# Reading an antibody interface on a PqqD family protein

The binder covers a surface of a Sphingomonas PqqD family protein where strands meet helices, mixing hydrophobic side chains with polar groups and exposed backbone. It is an antibody Fv, numbered sequentially along each chain. All complexes here are models, and every binding outcome is predicted from them, not measured.

Target: MPLLGRPGTTREGRNRMLALSSRVVRAHEPLSTEVHGETIMMDSQLGRYVNLDGVATAIWRELAEPIDVATLCDRLQARYAGDSETIRRDVLAFAAQLIENGLVRELD

Starting binder: VH: EVQLVESGGGLVQPGGSLRLSCAASGFSLGLQSIHWVRQSPGKGLEWVARIAVYDGDTRYADSVKGRFTISADTSKNTAYLQMNSLRAEDTAIYYCSRSTFFASHGLLYWGQGTLVTVSS VL: DIQMTQSPILLSASVGDRVTITCRASQDISNWLAWYQQRTNGSPRLLIYSASNLHSGVPSRFSGSRSGTDFTLTISSLQPEDIADYYCQQRYSSSYTFGAGTKVEIK

The predicted pose of the binder on its target:
């Protein structure tokens, strides 16, 4: 299996082009803790700490079970101020970063 | 295309007030933390204040606590720094900055800065 | 507040030299330290996060390390475009303290 920067989900352009219908879930449960609503976790594949801010921590909690990106965005829009288009763009970009870091995987 | 543009700097007398604006584009302010960092002539960078816009949590450097107020208006996608009881030592270029969802990544996006001069 | 003691204040070196800048934290801050570069008339630019992680797009001649409360930024081979001021920032506490800065010059 090629190691082109992706654990188990690396392919051409699909990794950067998630859709709202894409279903995503944590790829594994890294060692982690929450401090003041932010998450500190050890990226087991890179041997590095990965820290998530408050909104990213809320997203990470939702990813404990499979969820489509549209539903995730709806839940965030119910909690946070922002227009739906901007939230969708930010969440899609962040989910892609989590996949690139091997923390999240796309189901299909 | 994330951009932050500061405005509202100018000349003000000691004891005066000034409000700085940080207009954000290319991202939703309501999901982010915004910082103000200042740099006085011949001196280094000094962190001033932070707002976690998503939950309203604010933090201030001891040097400005009680005098400065950070806020945000998500409908205008703009953060603010209200500066009261200004002193000569508050003279600086003021930057607004934003981190990412990865809190460990530090302050990734910076504006161009706006100059505040407090002159007696 | 956590103090960040940065040294040297001024560093003069030749193109191609190995350059080392240090920051010492007044208490344990784990790896919650970032390094920034600021060129003349420019805004600060993130170089290193979490003490040792190179930010995307930063040249590989930059590296960071930690030993206890001592943090080091290294430029393995100084280039003319590396003339700038460099700052560390702790991000462990809610005061987000910067070091005083290091001016790097070509002699």
């Amino acid at each position: 299996m090629p190691l082109l920067g992706r654990p188990g989900t690396t392919r051409e352009g699909r990794n950067r082009m998630l859709a709202l219908s894409s279903r995503v879930v944590r790829a594994h449960e890294p060692l982690s803790t929450e401090v003041h609503g932010e998450t500190i976790m050890m990226d087991s594949q890179l041997g590095r700490y990965v820290n998530l801010d408050g909104v990213a921590t809320a997203i990470w909690r939702e990813l404990a079970e499979p969820i489509d990106v549209a539903t995730l965005c709806d839940r965030l829009q119910a909690r946070y101020a922002g227009d739906s288009e901007t939230i969708r763009r930010d969440v899609l970009a962040f989910a892609a970063q989590l996949i690139e870091n091997g923390l999240v995987r796309e189901l299909d | 295309e994330v951009q932050l543009v500061e405005s509202g700097g100018g000349l003000v007398q000691p004891g005066g007030s000034l409000r700085l604006s940080c207009a954000a584009s290319g991202f939703s302010l309501g999901l982010q933390s915004i910082h103000w960092v200042r740099q006085s002539p011949g001196k280094g960078l000094e962190w001033v204040a932070r707002i976690a816009v998503y939950d309203g949590d604010t933090r201030y450097a001891d040097s400005v606590k009680g005098r400065f107020t950070i806020s945000a208006d998500t409908s205008k996608n703009t953060a603010y720094l209200q500066m009261n009881s200004l002193r000569a030592e508050d003279t600086a270029i003021y930057y607004c900055s934003r981190s990412t969802f990865f809190a460990s990544h530090g302050l990734l996006y910076w504006g161009q800065g706006t100059l505040v001069t407090v002159s007696s | 507040d956590i103090q960040m003691t940065q040294s040297p204040i001024l560093l003069s070196a030749s193109v191609g030299d190995r350059v080392t800048i240090t920051c010492r934290a007044s208490q344990d801050i784990s790896n919650w330290l970032a390094w920034y570069q600021q060129r003349t008339n420019g805004s600060p630019r993130l170089l290193i996060y979490s003490a040792s992680n190179l930010h995307s797009g930063v040249p590989s001649r930059f590296s960071g390390s930690r030993s206890g409360t001592d943090f080091t930024l290294t430029i393995s081979s100084l280039q003319p475009e590396d003339i700038a001021d460099y700052y560390c920032q702790q991000r462990y506490s809610s005061s987000y303290t910067f070091g005083a800065g290091t001016k790097v010059e070509i002699k």

Heavy-chain CDR-H3 lies between the target strand bearing Asn51 and the helix bearing Phe94. CDR-H1 and CDR-H2 cover target Val55 and Tyr80, while light-chain CDR-L1 meets target Ile40 and Tyr49. Each trial edits the reference, the strongest design predicted up to that point, beginning with the starting binder.

## Trial 1: Heavy-chain S104V and light-chain W32F

Heavy-chain Ser104 rests against target Asn51, and light-chain Trp32 against target Ile40 and Asn51. With S104V and W32F, the binder is predicted to hold the target far less firmly. The model finds no reliable placement, so we cannot read new contacts or separate the edits.

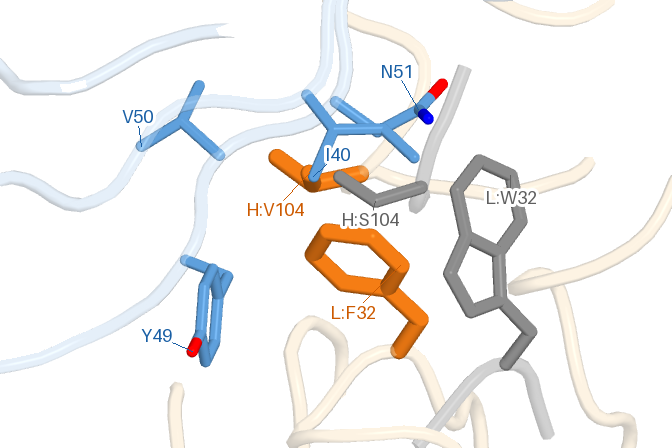
Light-chain W32F and heavy-chain S104V near target Ile40 and Asn51, with old side chains gray, new ones orange and target residues blue. Here and below, any dashes link polar atoms that lie close in one sampled model; the text counts only contacts that most of the models share.

## Trial 2: Heavy-chain S104V and light-chain S30L

S104V again replaces the serine beside target Asn51, now joined by S30L, whose light-chain serine has no lasting target contact. Computed binding comes out much weaker than for the reference, and the placement is again uncertain. The shared valine is a suspect, but neither trial isolates it.

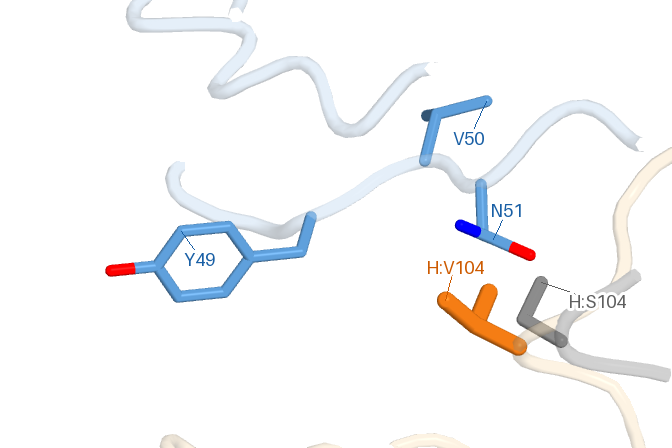
Heavy-chain S104V beside target Tyr49, Val50 and Asn51.

## Trial 3: Heavy-chain L31N

Heavy-chain Leu31 nestles among target Val55, Tyr80 and Ile87. The L31N variant's predicted grip is far looser than before, with no dependable bound arrangement. Asparagine probably suits this hydrophobic patch poorly, since its amide would give up water without finding good replacement partners.

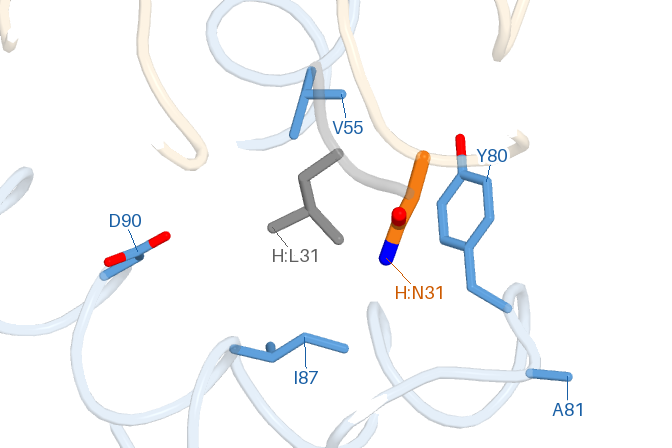
Heavy-chain L31N among target Val55, Tyr80 and Ile87.

## Trial 4: Heavy-chain S28Y and S104A

Heavy-chain Ser28 touches target Thr86 and hydrogen-bonds through its backbone to target Asp90, while heavy-chain Ser104 adjoins target Asn51. S28Y with S104A yields a binder expected to grip far less firmly than the reference. No trustworthy complex emerges. Added bulk at one site or a lost hydroxyl at the other could be responsible.

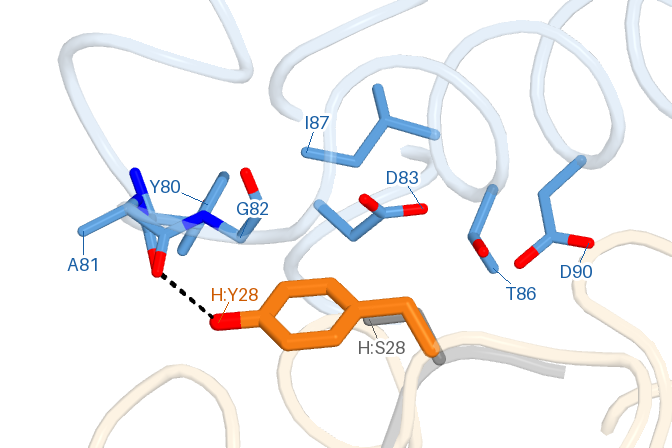
Heavy-chain S28Y near target Thr86, Ile87 and Asp90.

## Trial 5: Light-chain S30L

Here S30L stands alone, replacing the light-chain serine that makes no consistent target contact. The prediction is that it greatly enhances binding, and this design becomes the reference.

Light-chain Leu30 lies against target Tyr49, which light-chain Trp32 now also touches. Heavy-chain Ser28 gains a hydrogen bond to target Thr86, while heavy-chain Ser104 loses touch with target Asn51. Leucine likely helps by covering an aromatic surface that serine left open. This also points toward S104V as the liability in trial 2.

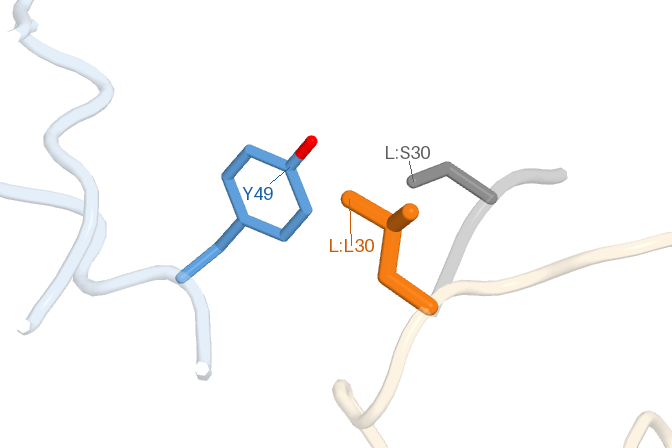
Light-chain S30L beside target Tyr49.

## Trial 6: Light-chain W32F and R91H

Light-chain Trp32 contacts target Ile40, Tyr49 and Asn51, whereas light-chain Arg91 has no regular target partner. With W32F and R91H, the modelled binder holds the target more firmly, and both edits enter the reference.

Light-chain Phe32 keeps those contacts and adds target Val50, while light-chain His91 grazes target Asn51. Heavy-chain Ser104 returns to Asn51, hydrogen-bonding to its backbone through both backbone and side chain. The smaller residues may let the loops settle closer to the strand, though the credit belongs to the pair.

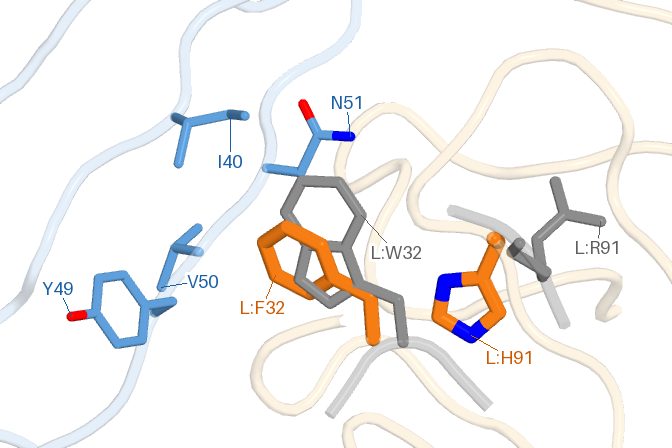
Light-chain W32F and R91H near target Ile40, Tyr49, Val50 and Asn51.

## Trial 7: Heavy-chain S28A and Y54T

Heavy-chain Ser28 now hydrogen-bonds to target Asp83 and touches Thr86. Heavy-chain Tyr54 covers target Gly54, Val55 and Tyr80 and hydrogen-bonds to the Gly54 backbone. With S28A and Y54T, predicted binding comes out far weaker than for the reference, and the model cannot place the binder reliably. Losing either the serine hydroxyl or the tyrosine's broad ring could explain this.

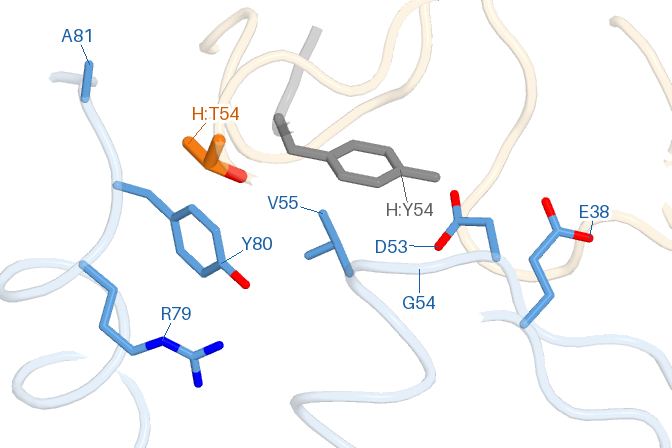
Heavy-chain Y54T near target Gly54, Val55 and Tyr80.

## Trial 8: Heavy-chain S28R and Y54Q

S28R and Y54Q replace the same heavy-chain residues, the serine by target Asp83 and Thr86 and the tyrosine over target Gly54, Val55 and Tyr80. This variant's computed grip is much looser than before, and its position is unresolved. Arginine might seem suited to the nearby aspartates, but any benefit does not show when flexible glutamine also replaces the ring.

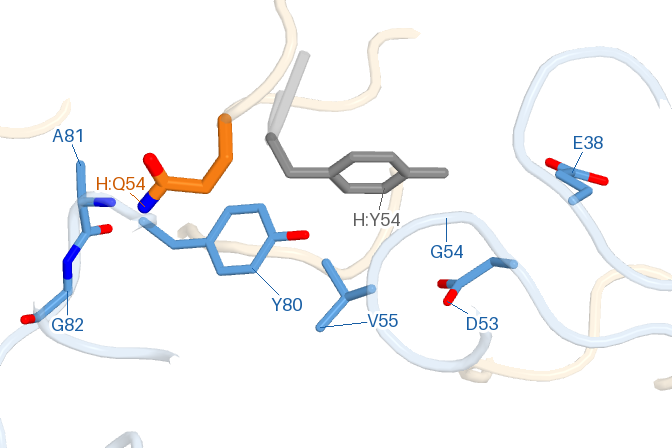
Heavy-chain Y54Q near target Gly54, Val55 and Tyr80, with the variant overlaid on the earlier design's pose.

## Trial 9: Heavy-chain G30A and F102Y

Heavy-chain Gly30 skims target Tyr80 and Ala81. Heavy-chain Phe102 sits among target Val50, Leu52, Phe94, Gln97 and Leu98. G30A with F102Y yields a binder predicted to grip far less firmly than the reference.

Heavy-chain Tyr102 hydrogen-bonds to target Asn101 but loses Gln97 and Leu98. Heavy-chain Ala30 brushes target Ala81 and Gly82, and heavy-chain Ser28 loses its bond to target Asp83. The hydroxyl may displace the ring within its hydrophobic pocket, although the alanine could also contribute.

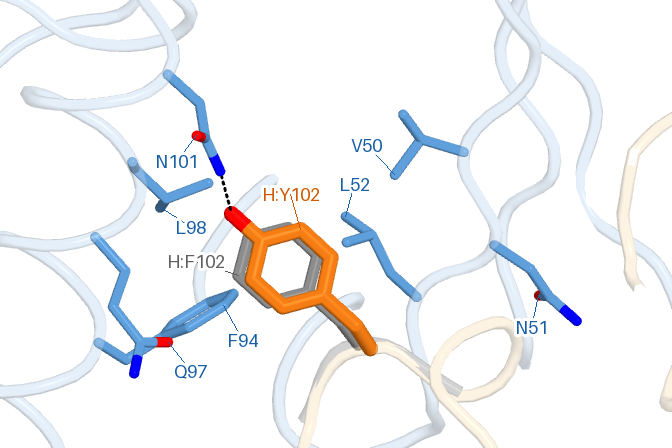
Heavy-chain F102Y among target Val50, Leu52, Phe94, Gln97, Leu98 and Asn101.

## Trial 10: Heavy-chain A103L and light-chain N53S

Heavy-chain Ala103 touches target Asn51 and Asp53 and pairs backbone to backbone with Asn51. Light-chain Asn53 only just reaches target Arg48. A103L with N53S leaves predicted binding about unchanged, so neither is carried forward.

Heavy-chain Leu103 keeps the alanine's interactions and adds target Glu38 and Leu52, while light-chain Ser53 hydrogen-bonds to target Arg48. These added contacts do not explain the flat result.

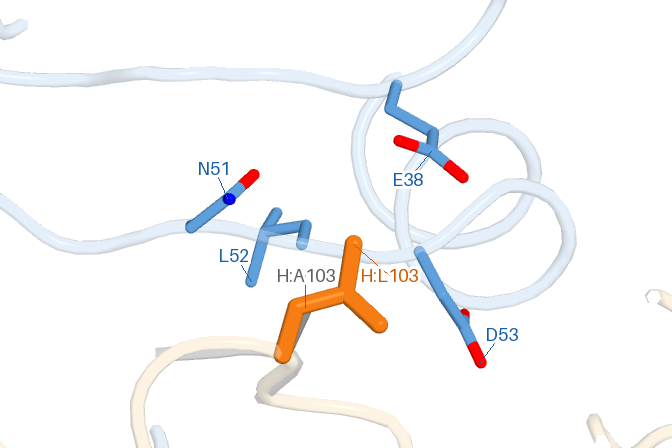
Heavy-chain A103L near target Glu38, Asn51, Leu52 and Asp53.

## Trial 11: Heavy-chain T100G and light-chain F32W

Heavy-chain Thr100 lightly touches target Asp53, and light-chain Phe32 meets target Ile40, Tyr49, Val50 and Asn51. With T100G and F32W, the binder is expected to hold the target less firmly.

Heavy-chain Gly100 still grazes Asp53. Light-chain Trp32 gains a bond to the Tyr49 backbone but loses Val50, and light-chain Asn31 no longer rests against Tyr49. Heavy-chain Ser104 loses its backbone pairing and packing with Asn51. This fits a preference for the smaller ring, though glycine may also loosen CDR-H3.

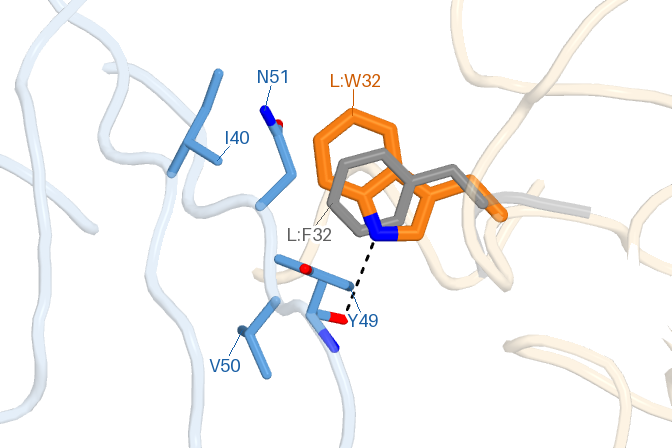
Light-chain F32W near target Ile40, Tyr49, Val50 and Asn51.

## Trial 12: Heavy-chain D57N and F101G

Heavy-chain Asp57 has no persistent target contact. Heavy-chain Phe101 fits against target Val55, Ala56, Asp90 and Phe94 and pairs with the Asp53 backbone. With D57N and F101G, modelled binding comes out far weaker than for the reference.

Heavy-chain Asn57 likewise stays clear of the target. Heavy-chain Gly101 keeps only the backbone bond, and heavy-chain Ser104 loses its hold on target Asn51. The missing ring is the likelier cause, since it leaves hydrophobic surface uncovered.

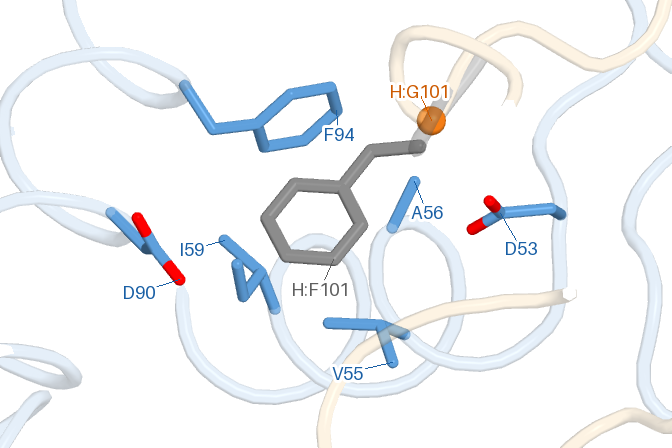
Heavy-chain F101G near target Asp53, Val55, Ala56, Asp90 and Phe94.

## Trial 13: Heavy-chain F101Y and F102S

Heavy-chain Phe101 and Phe102 both touch target Phe94, the first also reaching Val55 and Ala56, the second Val50, Leu52 and Leu98. With F101Y and F102S, the predicted grip is far looser than before.

Heavy-chain Tyr101 hydrogen-bonds to target Asp90 but loses Ala56. Heavy-chain Ser102 bonds to the target Asn51 backbone and leaves the pocket empty. Heavy-chain His105 gains a bond to target Gln97, while heavy-chain Ser104 loses its backbone pairing. The new polar contacts apparently cannot repay the lost hydrophobic burial.

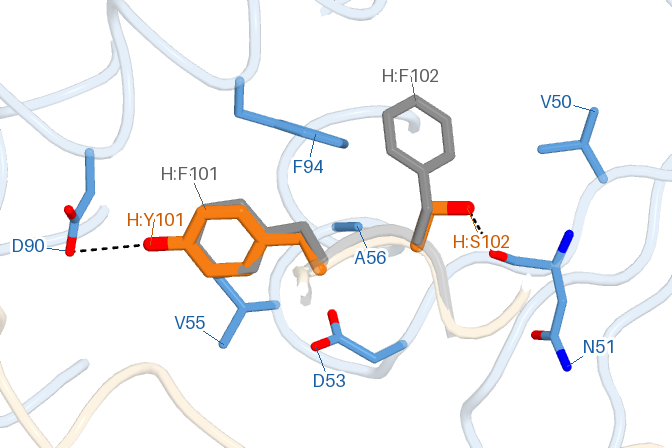
Heavy-chain F101Y and F102S near target Val50, Asn51, Val55, Asp90 and Phe94.

## Trial 14: Heavy-chain S104V

Heavy-chain Ser104 touches target Asn51 and bonds to its backbone through both backbone and hydroxyl. S104V alone yields a binder computed to grip far less firmly than the reference.

Heavy-chain Val104 still touches Asn51, but the hydrogen bonds vanish. Heavy-chain Phe101 also loses target Ala56, and light-chain Phe32 loses target Ile40. Valine branches close to the backbone and may keep the loop from seating against the strand, consistent with trials 1 and 2.

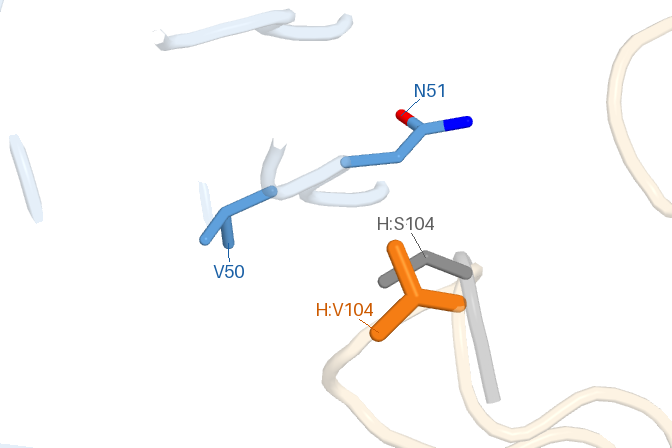
Heavy-chain S104V beside target Val50 and Asn51.

## Trial 15: Heavy-chain L29F and A103L

Heavy-chain Leu29 makes no sustained target contact, while heavy-chain Ala103 lies against target Asn51 and Asp53. L29F with A103L is predicted to enhance binding, and the pair joins the reference.

Heavy-chain Leu103 again adds target Glu38 and Leu52. Heavy-chain Phe29 stays off the target, but neighboring Ser28 trades its bond to target Asp83 for bonds to Asp90 and contact with Ile87. Since A103L brought no net gain in trial 10, phenylalanine may help by reshaping CDR-H1, but neither edit is tested alone.

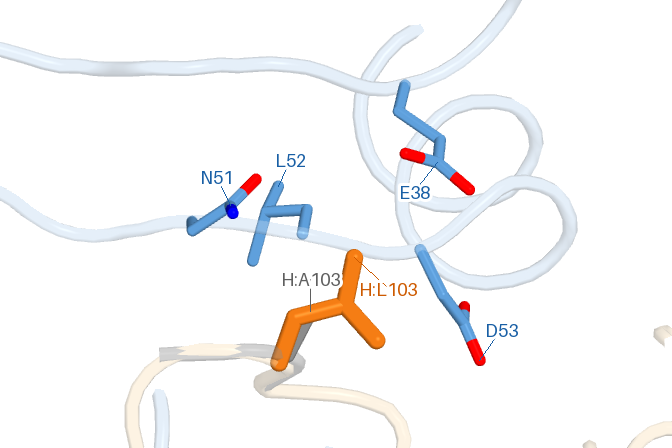
Heavy-chain A103L against target Glu38, Asn51, Leu52 and Asp53.

## Trial 16: Heavy-chain S28E

Heavy-chain Ser28 now sits against target Thr86, Ile87 and Asp90, bonding to Asp90 through backbone and side chain. With S28E, the binder is predicted to hold the target far less firmly.

The binder shifts, leaving heavy-chain Glu28 only a backbone bond to target Arg89. Heavy-chain Tyr54 loses target Gly54, and heavy-chain Thr74 loses target Ala81. Glutamate's length and repulsion from Asp90 probably both contribute.

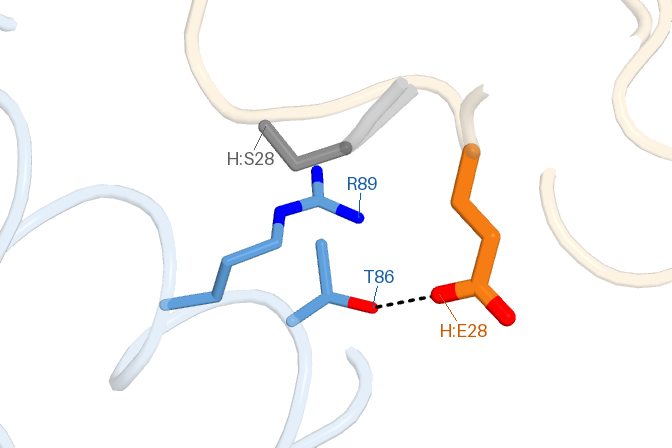
Heavy-chain S28E near target Thr86 and Arg89, with the old binder overlaid on the new pose.

## Trial 17: Heavy-chain S104Y

S104Y replaces the heavy-chain serine bonded to the target Asn51 backbone. Predicted binding comes out about equal to the reference, which stays in place.

Heavy-chain Tyr104 keeps a backbone bond to Asn51, leans on target Val50 and hydrogen-bonds to target Asn101. These contacts plausibly offset those lost. Size alone therefore does not explain the valine result, and branching or lost hydrogen bonding fits better.

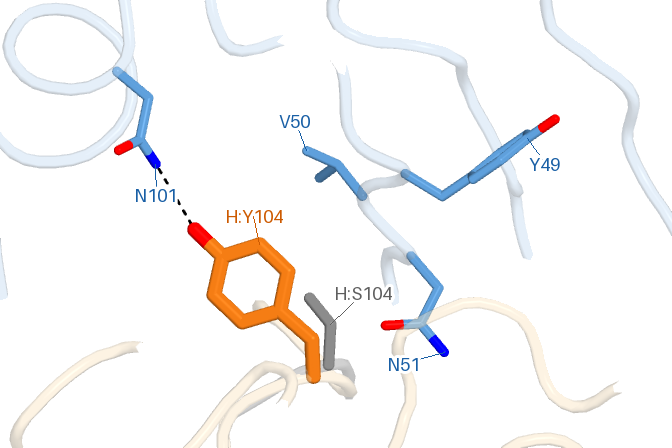
Heavy-chain S104Y near target Val50, Asn51 and Asn101.

## Trial 18: Heavy-chain S28H

S28H replaces the heavy-chain serine tucked against target Thr86, Ile87 and Asp90. The variant's modelled grip is looser than before.

Heavy-chain His28 keeps Thr86, Ile87 and the backbone bond to Asp90, and it also touches target Gly82 and bonds to the target Ala81 backbone. It loses the side-chain bond and packing with Asp90, which suggests that a short hydroxyl fits this helix better than a ring.

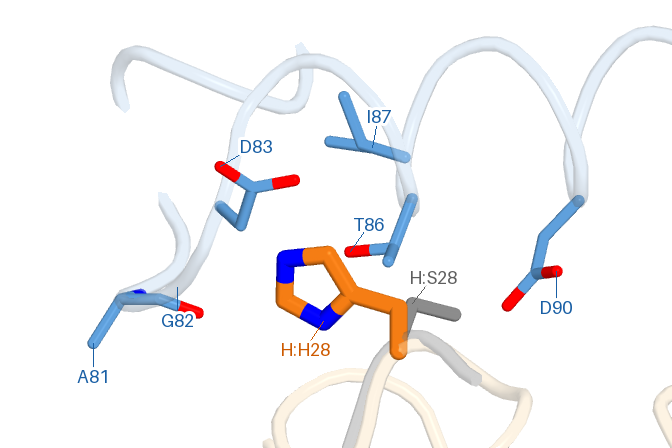
Heavy-chain S28H near target Ala81, Gly82, Thr86, Ile87 and Asp90.

## What this target wants from a binder

The best design overall comes from trial 15 and carries light-chain S30L, W32F and R91H with heavy-chain L29F and A103L. It is predicted to bind far more strongly than the starting binder, and its modelled interface is well defined.

Final binder: VH: EVQLVESGGGLVQPGGSLRLSCAASGFSFGLQSIHWVRQSPGKGLEWVARIAVYDGDTRYADSVKGRFTISADTSKNTAYLQMNSLRAEDTAIYYCSRSTFFLSHGLLYWGQGTLVTVSS VL: DIQMTQSPILLSASVGDRVTITCRASQDILNFLAWYQQRTNGSPRLLIYSASNLHSGVPSRFSGSRSGTDFTLTISSLQPEDIADYYCQQHYSSSYTFGAGTKVEIK

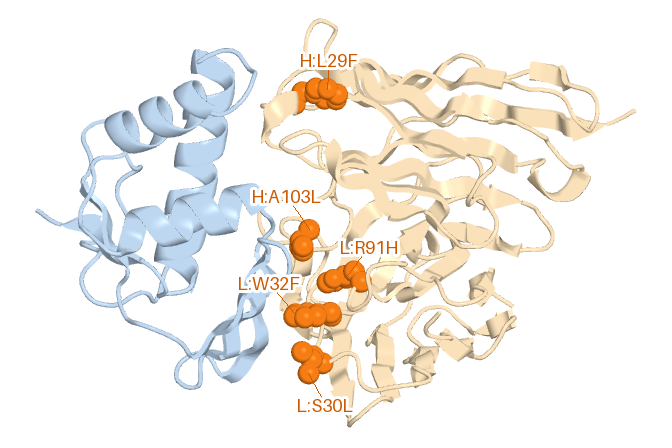
The whole final complex, with the target pale blue, the binder pale orange and side chains that differ from the start as orange spheres.

The predictions favor a hydrophobic core, with heavy-chain Phe101 and Phe102 around target Phe94, and heavy-chain Leu31 and Tyr54 over target Val55 and Tyr80. Light-chain Leu30 against target Tyr49 gives the clearest single gain. Light-chain Phe32 with His91, and heavy-chain Phe29 with Leu103, are supported as pairs.

They also favor precise polar contacts. Heavy-chain positions 101, 103 and 104 pair with the target backbone at Asp53 and Asn51, and position 104 accepts serine or tyrosine. Heavy-chain position 28 does best as serine beside target Asp90, and heavy-chain Arg50 forms a salt bridge with target Glu38, though no trial tests it.

The predictions argue against valine at heavy-chain position 104, glutamate or histidine at position 28, and asparagine at position 31. On evidence from paired edits, they also discourage shrinking the core aromatic side chains or giving up their packing for an extra hydrogen bond.